The target is a transthyretin-like family protein from nematodes of the order Rhabditida, and the sequence used here may represent just one domain of it. The binder is a minibinder of 94 residues.

Target sequence: MHFLTKLLLCALIGFSFAFRKQGVAVKGRLMCGGIPLRNAKVKIYDLDRNPGDSDDLLDENFTDKDGRFALTGTTRELTDIEPVLYIYHDCEDGIRPCQKRITVDVPKRFIHRGRPTDWMDVGTMELSMTYPNQDRSCDN

Starting binder: ELDVDKLIKEYIKLIKKFEPVLGAHAQLQDLDDPEYIAYEVFEGKVKTKGLSKKQKEFYNESKKFYEIAKKIKDKEKKDILYELIANSLAVALQ

The predicted pose of the binder on its target:
């Protein structure tokens, strides 16, 4: 192994780090009982499955008057990101203090190098439905 | 004259009637064209052979709404109904 070969490998590794910017884009519309769900909090997180690591928030916003949202998030990581969409709501929940949270996995094909160019569109979601990956969260 | 807001509410009642877990975590991908997705489900090669009795009933009831949705002229409301149908069927047909 030549010294110049090791220098070229280090340069290629450094080039890979510059290109490890990863991005996702997710959009959709939320309803409760057929009525647009306004001002619902939505978030994209990068889940960190490494022991001891916390999840990273990539983007967050509130749904608009038509229940629509659009989130884009970018980050730089050595490993492929594991993005999820969190939807927080109180649809048919009365006055309970912690919200329902729906978790939607983002398929790997929507993870782009750099800025995302393709949107994952979850379409129209009726939140009075039962969602199996729905839990309660006070961290909205 | 077609009352699309009423259709959307009636479809939501259908979803809730066909209980319980529609597996909403699994979303249809590429809902950029919800009309095409619905077409592939109801008129394409999607097989119903392995479906439970309840899943088959939900599929057939949803197909009635799909046939009405074809006649909707308001594109935004048509897309809403198609998106609701597509997402509900993704759950039911897993």
């Amino acid at each position: 192994m030549h010294f110049l070969t090791k220098l070229l490998l280090c340069a290629l590794i450094g080039f890979s780090f510059a290109f490890r910017k990863q991005g996702v884009a997710v959009k959709g519309r939320l309803m409760c009982g057929g009525i647009p769900l306004r001002n619902a909090k939505v978030k994209i997180y990068d889940l960190d499955r490494n022991p001891g690591d916390s999840d990273d928030l990539l983007d967050e916003n509130f749904t608009d008057k038509d229940g629509r949202f659009a989130l884009t998030g970018t980050t730089r990581e050595l490993t492929d990101i594991e993005p999820v969409l969190y939807i927080y709501h109180d649809c048919e929940d009365g006055i309970r203090p912690c919200q329902k949270r729906i978790t939607v996995d983002v398929p790997k094909r929507f993870i782009h190098r750099g800025r995302p160019t393709d949107w994952m569109d979850v379409g129209t979601m009726e939140l009075s439905m039962t969602y199996p990956n729905q839990d309660r969260s006070c961290d909205n | 004259e077609l009352d699309v807001d009423k259709l959307i509410k009636e479809y939501i009642k259908l979803i809730k009637k066909f209980e319980p877990v529609l597996g909403a975590h699994a979303q249809l991908q590429d809902l950029d064209d919800p009309e095409y997705i619905a077409y592939e489900v109801f008129e394409g090669k999607v097989k119903t052979k392995g479906l439970s009795k309840k899943q088959k009933e939900f599929y057939n009831e949803s197909k009635k709404f799909y046939e009405i949705a074809k006649k909707i002229k308001d594109k935004e409301k048509k897309d809403i109904l198609y998106e609701l149908i597509a997402n509900s069927l993704a759950v039911a047909l897993q």

The site is built mainly from the target's strands and loops. It includes the strand residues R29, M31 and R68, a stretch running from M120 to P132, and the helical pair R109 and F110. The starting binder meets this surface with helix 1, helix 4 and a loop. Nothing here has been measured in a lab, so every structure and every outcome is a computed prediction. Each step makes one or more swaps in the template, meaning the best design so far, and is judged against it.

We begin with I80→V in the binder's helix 4, and predicted affinity falls. Isoleucine rests against the target's R29, M31 and T124, whereas valine, one carbon shorter, only grazes them. The position seems to need the extra reach to meet the methionine and the hydrocarbon part of the arginine. The template keeps I80.

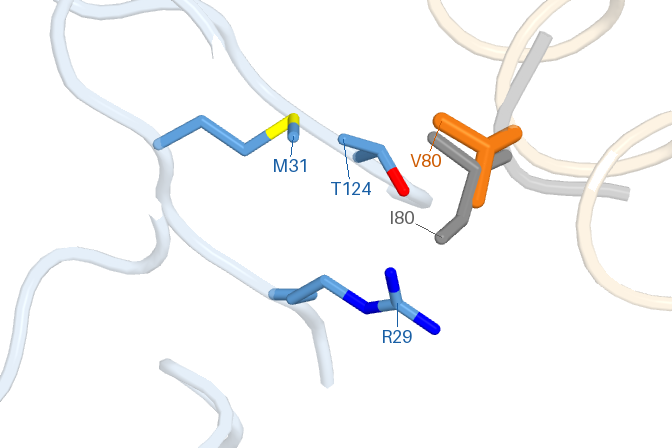
I80→V beside target R29, M31 and T124, with the old side chain in gray, the new one in orange and target residues in blue. In every panel, a dashed line is a polar contact in that particular model; the description keeps to bonds found in a majority of the models.

With D30→N, in the binder's loop, predicted binding is essentially unchanged. Aspartate forms a salt bridge with target R109 and lies against F110. Asparagine has a similar shape but no charge, so it keeps the F110 contact and gives up the bridge, while binder Q29 picks up a contact with target M120. Either the bridge is worth little or the new packing offsets its loss. D30 stays.

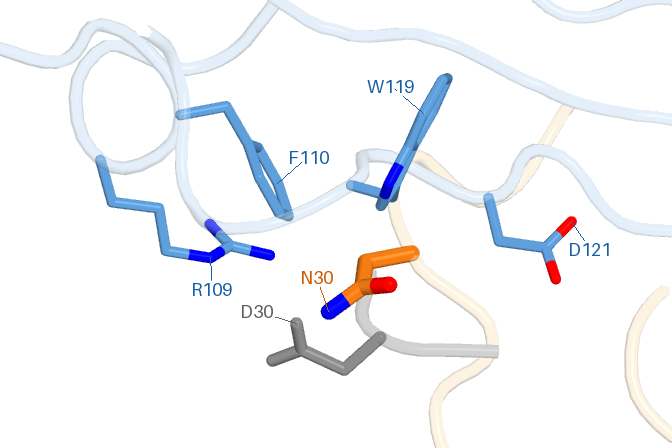
D30→N with target R109, F110, W119 and D121.

N87→Q, in helix 4, makes no real difference to predicted affinity. The asparagine has no lasting contact with the target. Glutamine, one methylene longer, reaches the backbone of target T124 and hydrogen-bonds to it, and binder Q29 again meets M120. A new hydrogen bond need not be a net gain, since both partners must give up bonds to water to form it. The swap is not kept.

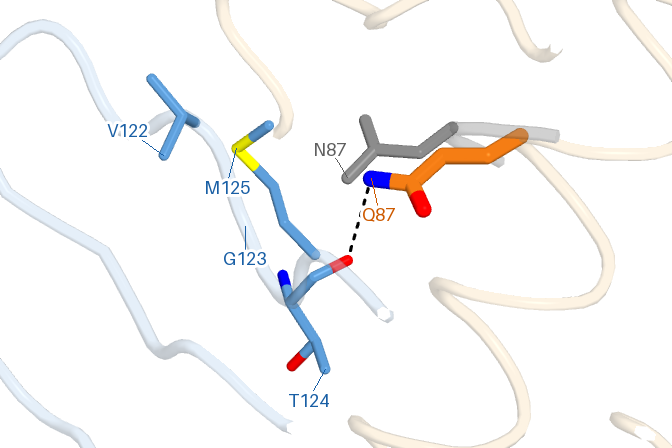
N87→Q next to target V122, G123, T124 and M125.

The swap I12→V, in helix 1, is expected to enhance affinity. Isoleucine touches only the target's E126, but valine also sits against G33 and G34. Nearby, binder I8 now meets target M31 and G34, and binder K9 meets G34. Glycines have no side chains, so a partner can come right up to their backbone, and trimming position 12 probably lets the helix settle closer to this loop. V12 enters the template.

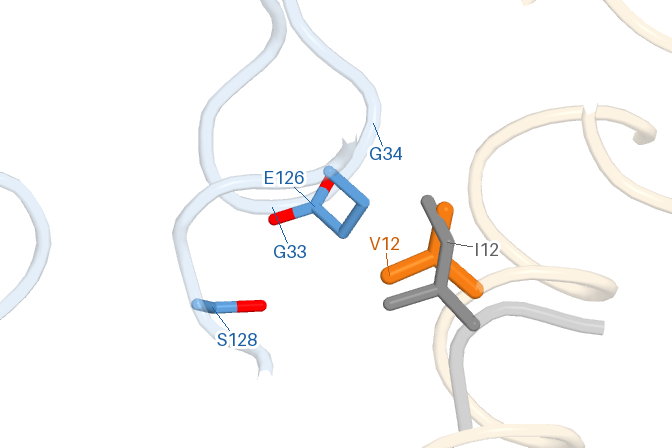
I12→V with target G33, G34, E126 and S128.

One turn along the same helix, I15→M is predicted to strengthen binding. Both residues lie against target M129, so the contacts alone do not explain the gain. Methionine is unbranched and more flexible than isoleucine, and it may mould itself better to the target's own methionine. M15 is carried forward.

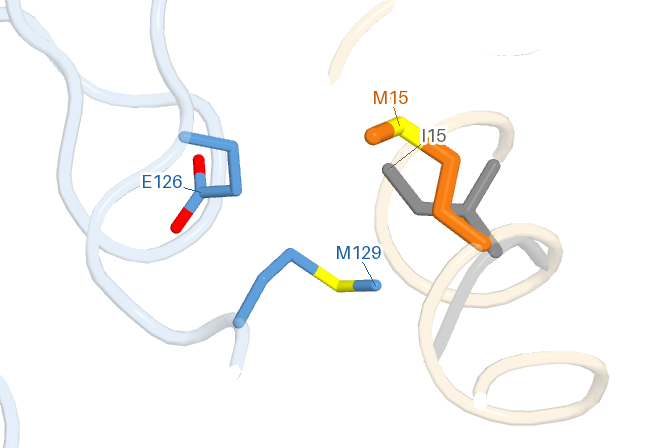
I15→M near target E126 and M129.

E76→D, in helix 4, leaves predicted binding about where it was. Glutamate forms salt bridges with the target's R29 and R68 and lies along R68, but it also comes close to the negative charge of target D66. The shorter aspartate keeps the bridges and loses both the R68 packing and the approach to D66, changes that may roughly cancel. The template retains E76.

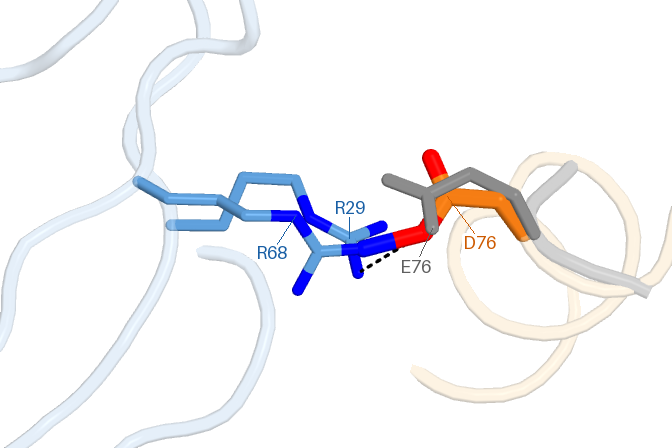
E76→D with target R29 and R68.

Next comes V12→Q, and predicted affinity drops sharply. Valine was nestled against target G33, G34 and E126. With glutamine, the binder cannot be placed on the target with any confidence, so there are no new contacts to read. A longer, polar side chain is plausibly hard to fit where even isoleucine does less well than valine. V12 remains.

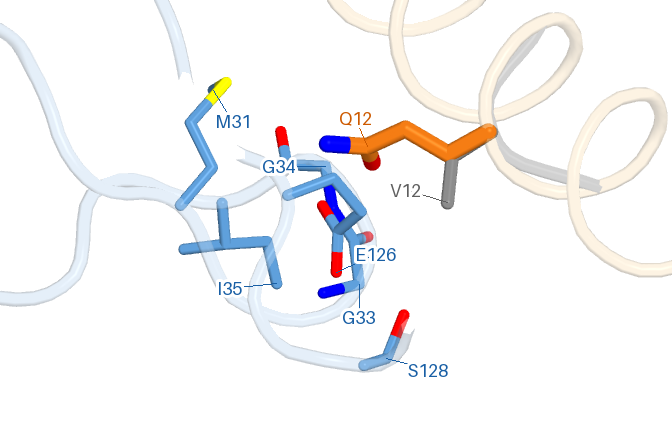
V12→Q laid onto the earlier design's pose, with target M31, G33, G34, I35, E126 and S128.

The double swap D30→S/I80→Y gives a far poorer predicted binder. In the template, D30 engages target R109 and F110, and I80 sits on target R29 and M31. The variant has no trustworthy pose. Serine removes the charge and some of the bulk at position 30, while tyrosine puts a large ring into a spot that may be too tight for it. The earlier tolerance of asparagine at position 30 hints that charge loss alone is not the cause, but neither of these swaps is tested by itself. Both are discarded.

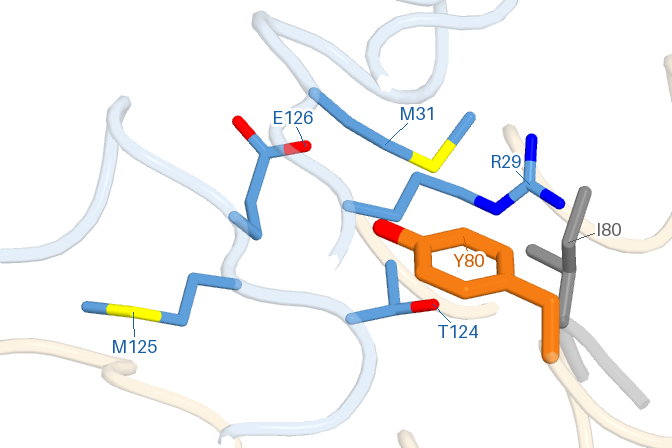
I80→Y laid onto the earlier design's pose, with target R29, M31, T124, M125 and E126.

With E76→D/E83→S, both in helix 4, predicted binding is improved. D76 again holds the salt bridges to target R29 and R68. E83 was lying across target G123 and T124, hydrogen-bonding to both the side chain and the backbone of T124. Serine keeps the backbone bond and the T124 packing but leaves G123. Binder L31 now meets G123 and forms a backbone-to-backbone hydrogen bond with target D121.

Since E76→D alone was neutral in this same template, E83→S is the likely source of the gain, though it might need its partner. A small, uncharged residue may make room for the binder's loop to dock against the target's backbone. Both swaps join the template.

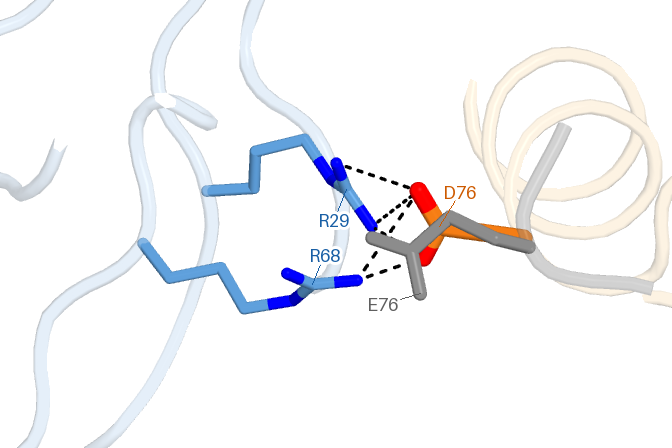
E76→D, one swap of the pair, with target R29 and R68.

E19→Y, in helix 1, is expected to reduce affinity. The glutamate lies against target M129 and T130 and hydrogen-bonds to both the backbone and the side chain of T130. Tyrosine makes only glancing contact with T130. A carboxylate is well suited to accepting bonds from a backbone NH and a threonine hydroxyl, and the rigid ring apparently cannot take over that role. E19 is retained.

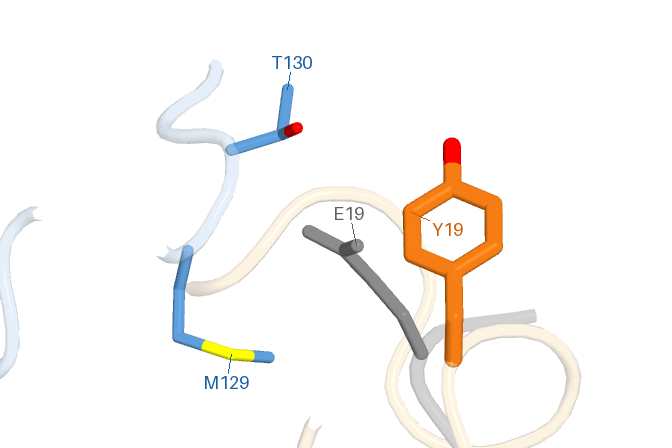
E19→Y beside target M129 and T130.

After I80→K, predicted affinity falls steeply. Like isoleucine, lysine lies against target R29 and M31, and it adds a hydrogen bond to T124 through its own backbone. Binder S83 also gains a bond to T124, and binder L84 reaches target M31. However, the lysine brings a positive charge close to that of R29, and the repulsion probably outweighs these additions. A longer list of contacts does not guarantee a better interface. I80 stays.

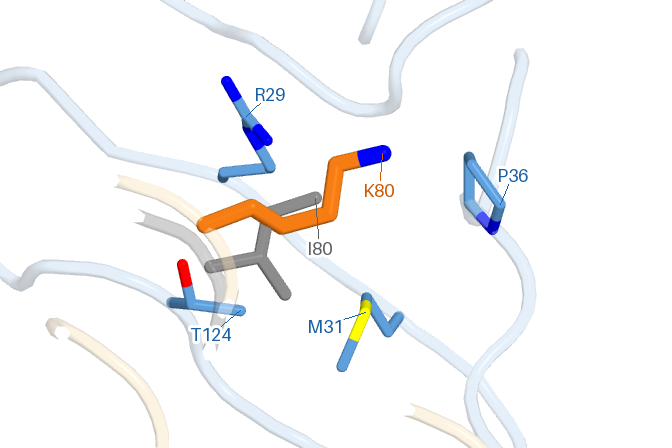
I80→K with target R29, M31, P36 and T124.

Q29→R/L31→H, a pair in the binder's loop, is predicted to weaken binding. Binder Q29 was resting on target P107 and M120, and the arginine that replaces it only brushes target D121 through T124. Binder L31 had its backbone bond to D121 and its contact with G123, whereas histidine finds no stable partner.

The disturbance spreads along the loop, as binder H25 loses its hold on target M129 and T130 and binder Q27 loses its bond to V122. Binder N87 gains a hydrogen bond to the T124 backbone, which evidently does not compensate. The loop appears to work as a unit, but the loss cannot be assigned to either swap, and neither is kept.

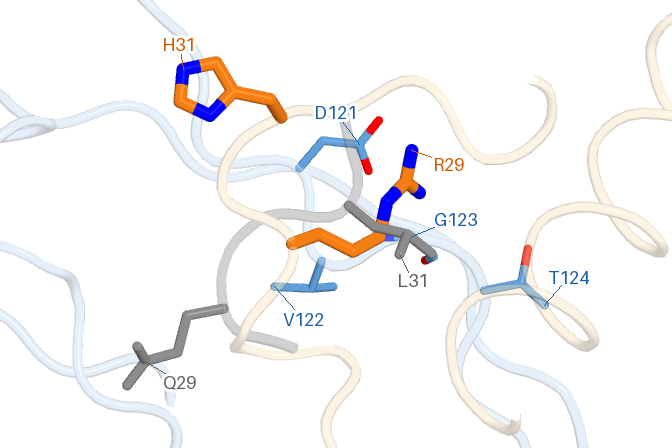
Q29→R/L31→H with the old binder laid onto the new pose, beside target D121, V122, G123 and T124.

In the same loop, H25→F lowers predicted affinity. Histidine sits against target M129 and Y131 while its backbone hydrogen-bonds to the backbone of T130. Phenylalanine preserves the ring packing, but the backbone bond disappears, and binder Q27 loses its contacts with target V122 and M125. Side chains influence where the main chain lies, and this purely nonpolar ring may shift the loop. H25 stays in the template.

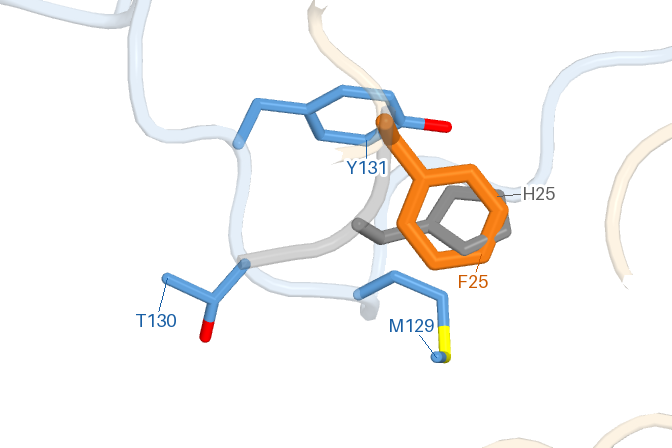
H25→F with target M129, T130 and Y131.

H25→S makes a poorer predicted binder. Serine keeps the backbone bond to target T130 but is too small to cover M129 and Y131. Further along the loop, binder Q27, Q29 and L31 lose contacts with target V122, P107 and G123, respectively. Taken with the phenylalanine result, this suggests that neither the ring packing nor the backbone bond is enough alone. The template is unaltered.

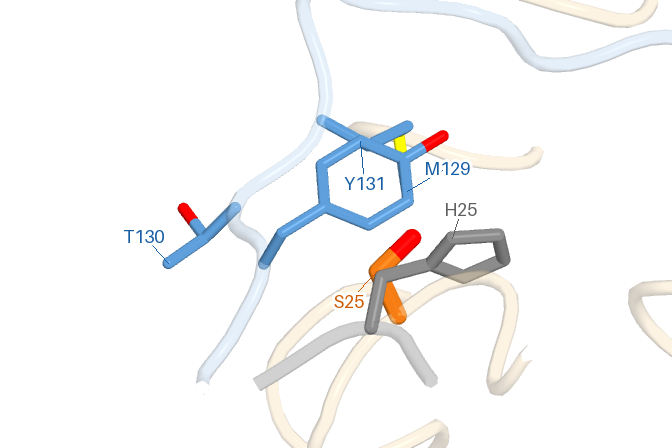
H25→S with target M129, T130 and Y131.

With Q27→L, also in the loop, predicted binding is reduced. Glutamine lies on target M125 and hydrogen-bonds to the backbone of V122. Leucine keeps M125 and adds target V104, but its side chain cannot form a hydrogen bond. Binder D30 also comes away from F110, and binder L31 loses its backbone bond to D121. The glutamine's amide seems to pin the loop in a way that extra hydrophobic contact cannot replace, so Q27 remains.

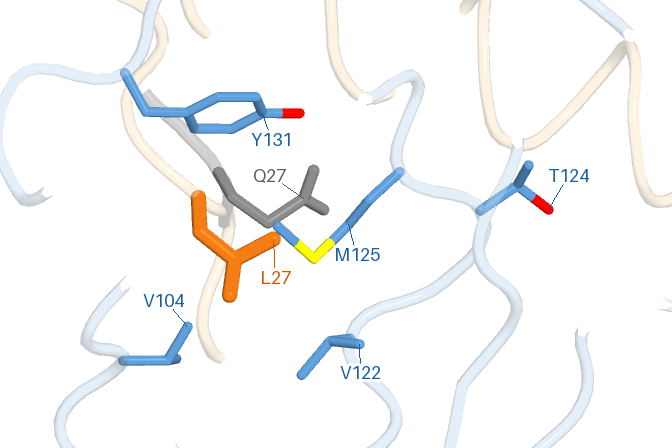
Q27→L among target V104, V122, T124, M125 and Y131.

For H25→Y, predicted affinity holds about level. Like histidine, tyrosine both lies against target M129 and Y131 and keeps the backbone bond to T130. Binder K16 also gains a hydrogen bond to the backbone of target S128. This fits the idea that position 25 needs the packing and the backbone bond together, although the contacts do not reveal why tyrosine keeps that bond when phenylalanine does not. With no clear gain, H25 is kept.

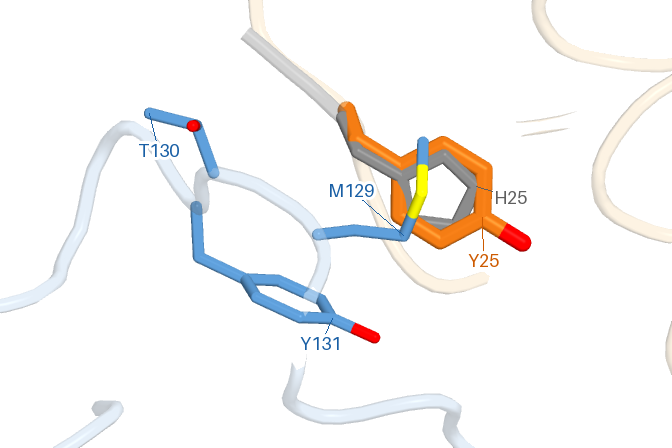
H25→Y with target M129, T130 and Y131.

The best design overall is the template carrying I12→V/I15→M/E76→D/E83→S. It is a far better predicted binder than the starting design, and its interface is modelled with confidence.

Final binder: ELDVDKLIKEYVKLMKKFEPVLGAHAQLQDLDDPEYIAYEVFEGKVKTKGLSKKQKEFYNESKKFYEIAKKIKDKDKKDILYSLIANSLAVALQ

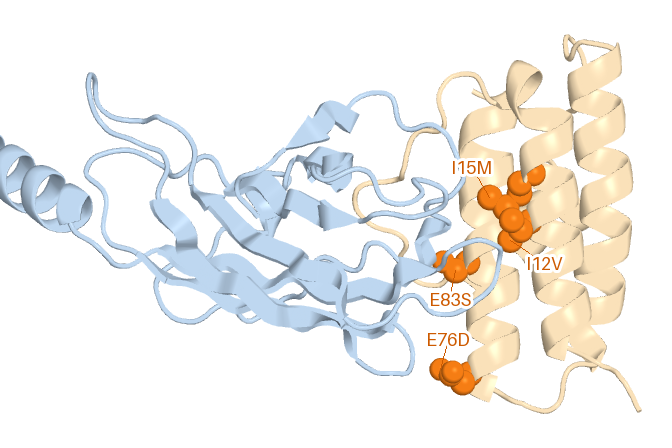
The whole final complex, with the target in pale blue, the binder in pale orange and the side chains that differ from the start as orange spheres.

The predictions favor a binder that lies close to this target's backbone. On helix 1, that means a small hydrophobic residue at position 12 against target G33 and G34, methionine at 15 against M129, and glutamate at 19 to hydrogen-bond with T130. In the loop, position 25 does best with a ring bearing a polar group, histidine or tyrosine, that covers target M129 and Y131 while preserving the backbone bond to T130. Position 27 favors glutamine for its bond to the V122 backbone, and binder Q29 and L31 are best left in place along target P107 and M120 to G123.

On helix 4, the predictions favor isoleucine at 80 over target R29 and M31, and probably a small polar residue at 83 beside T124. Either acid serves at 76, facing R29 and R68, while the charge at binder position 30 appears dispensable. The things to avoid are a long polar side chain at 12, a shorter or positively charged one at 80, and swaps at 19 or in the loop that give up hydrogen bonds to the target's backbone.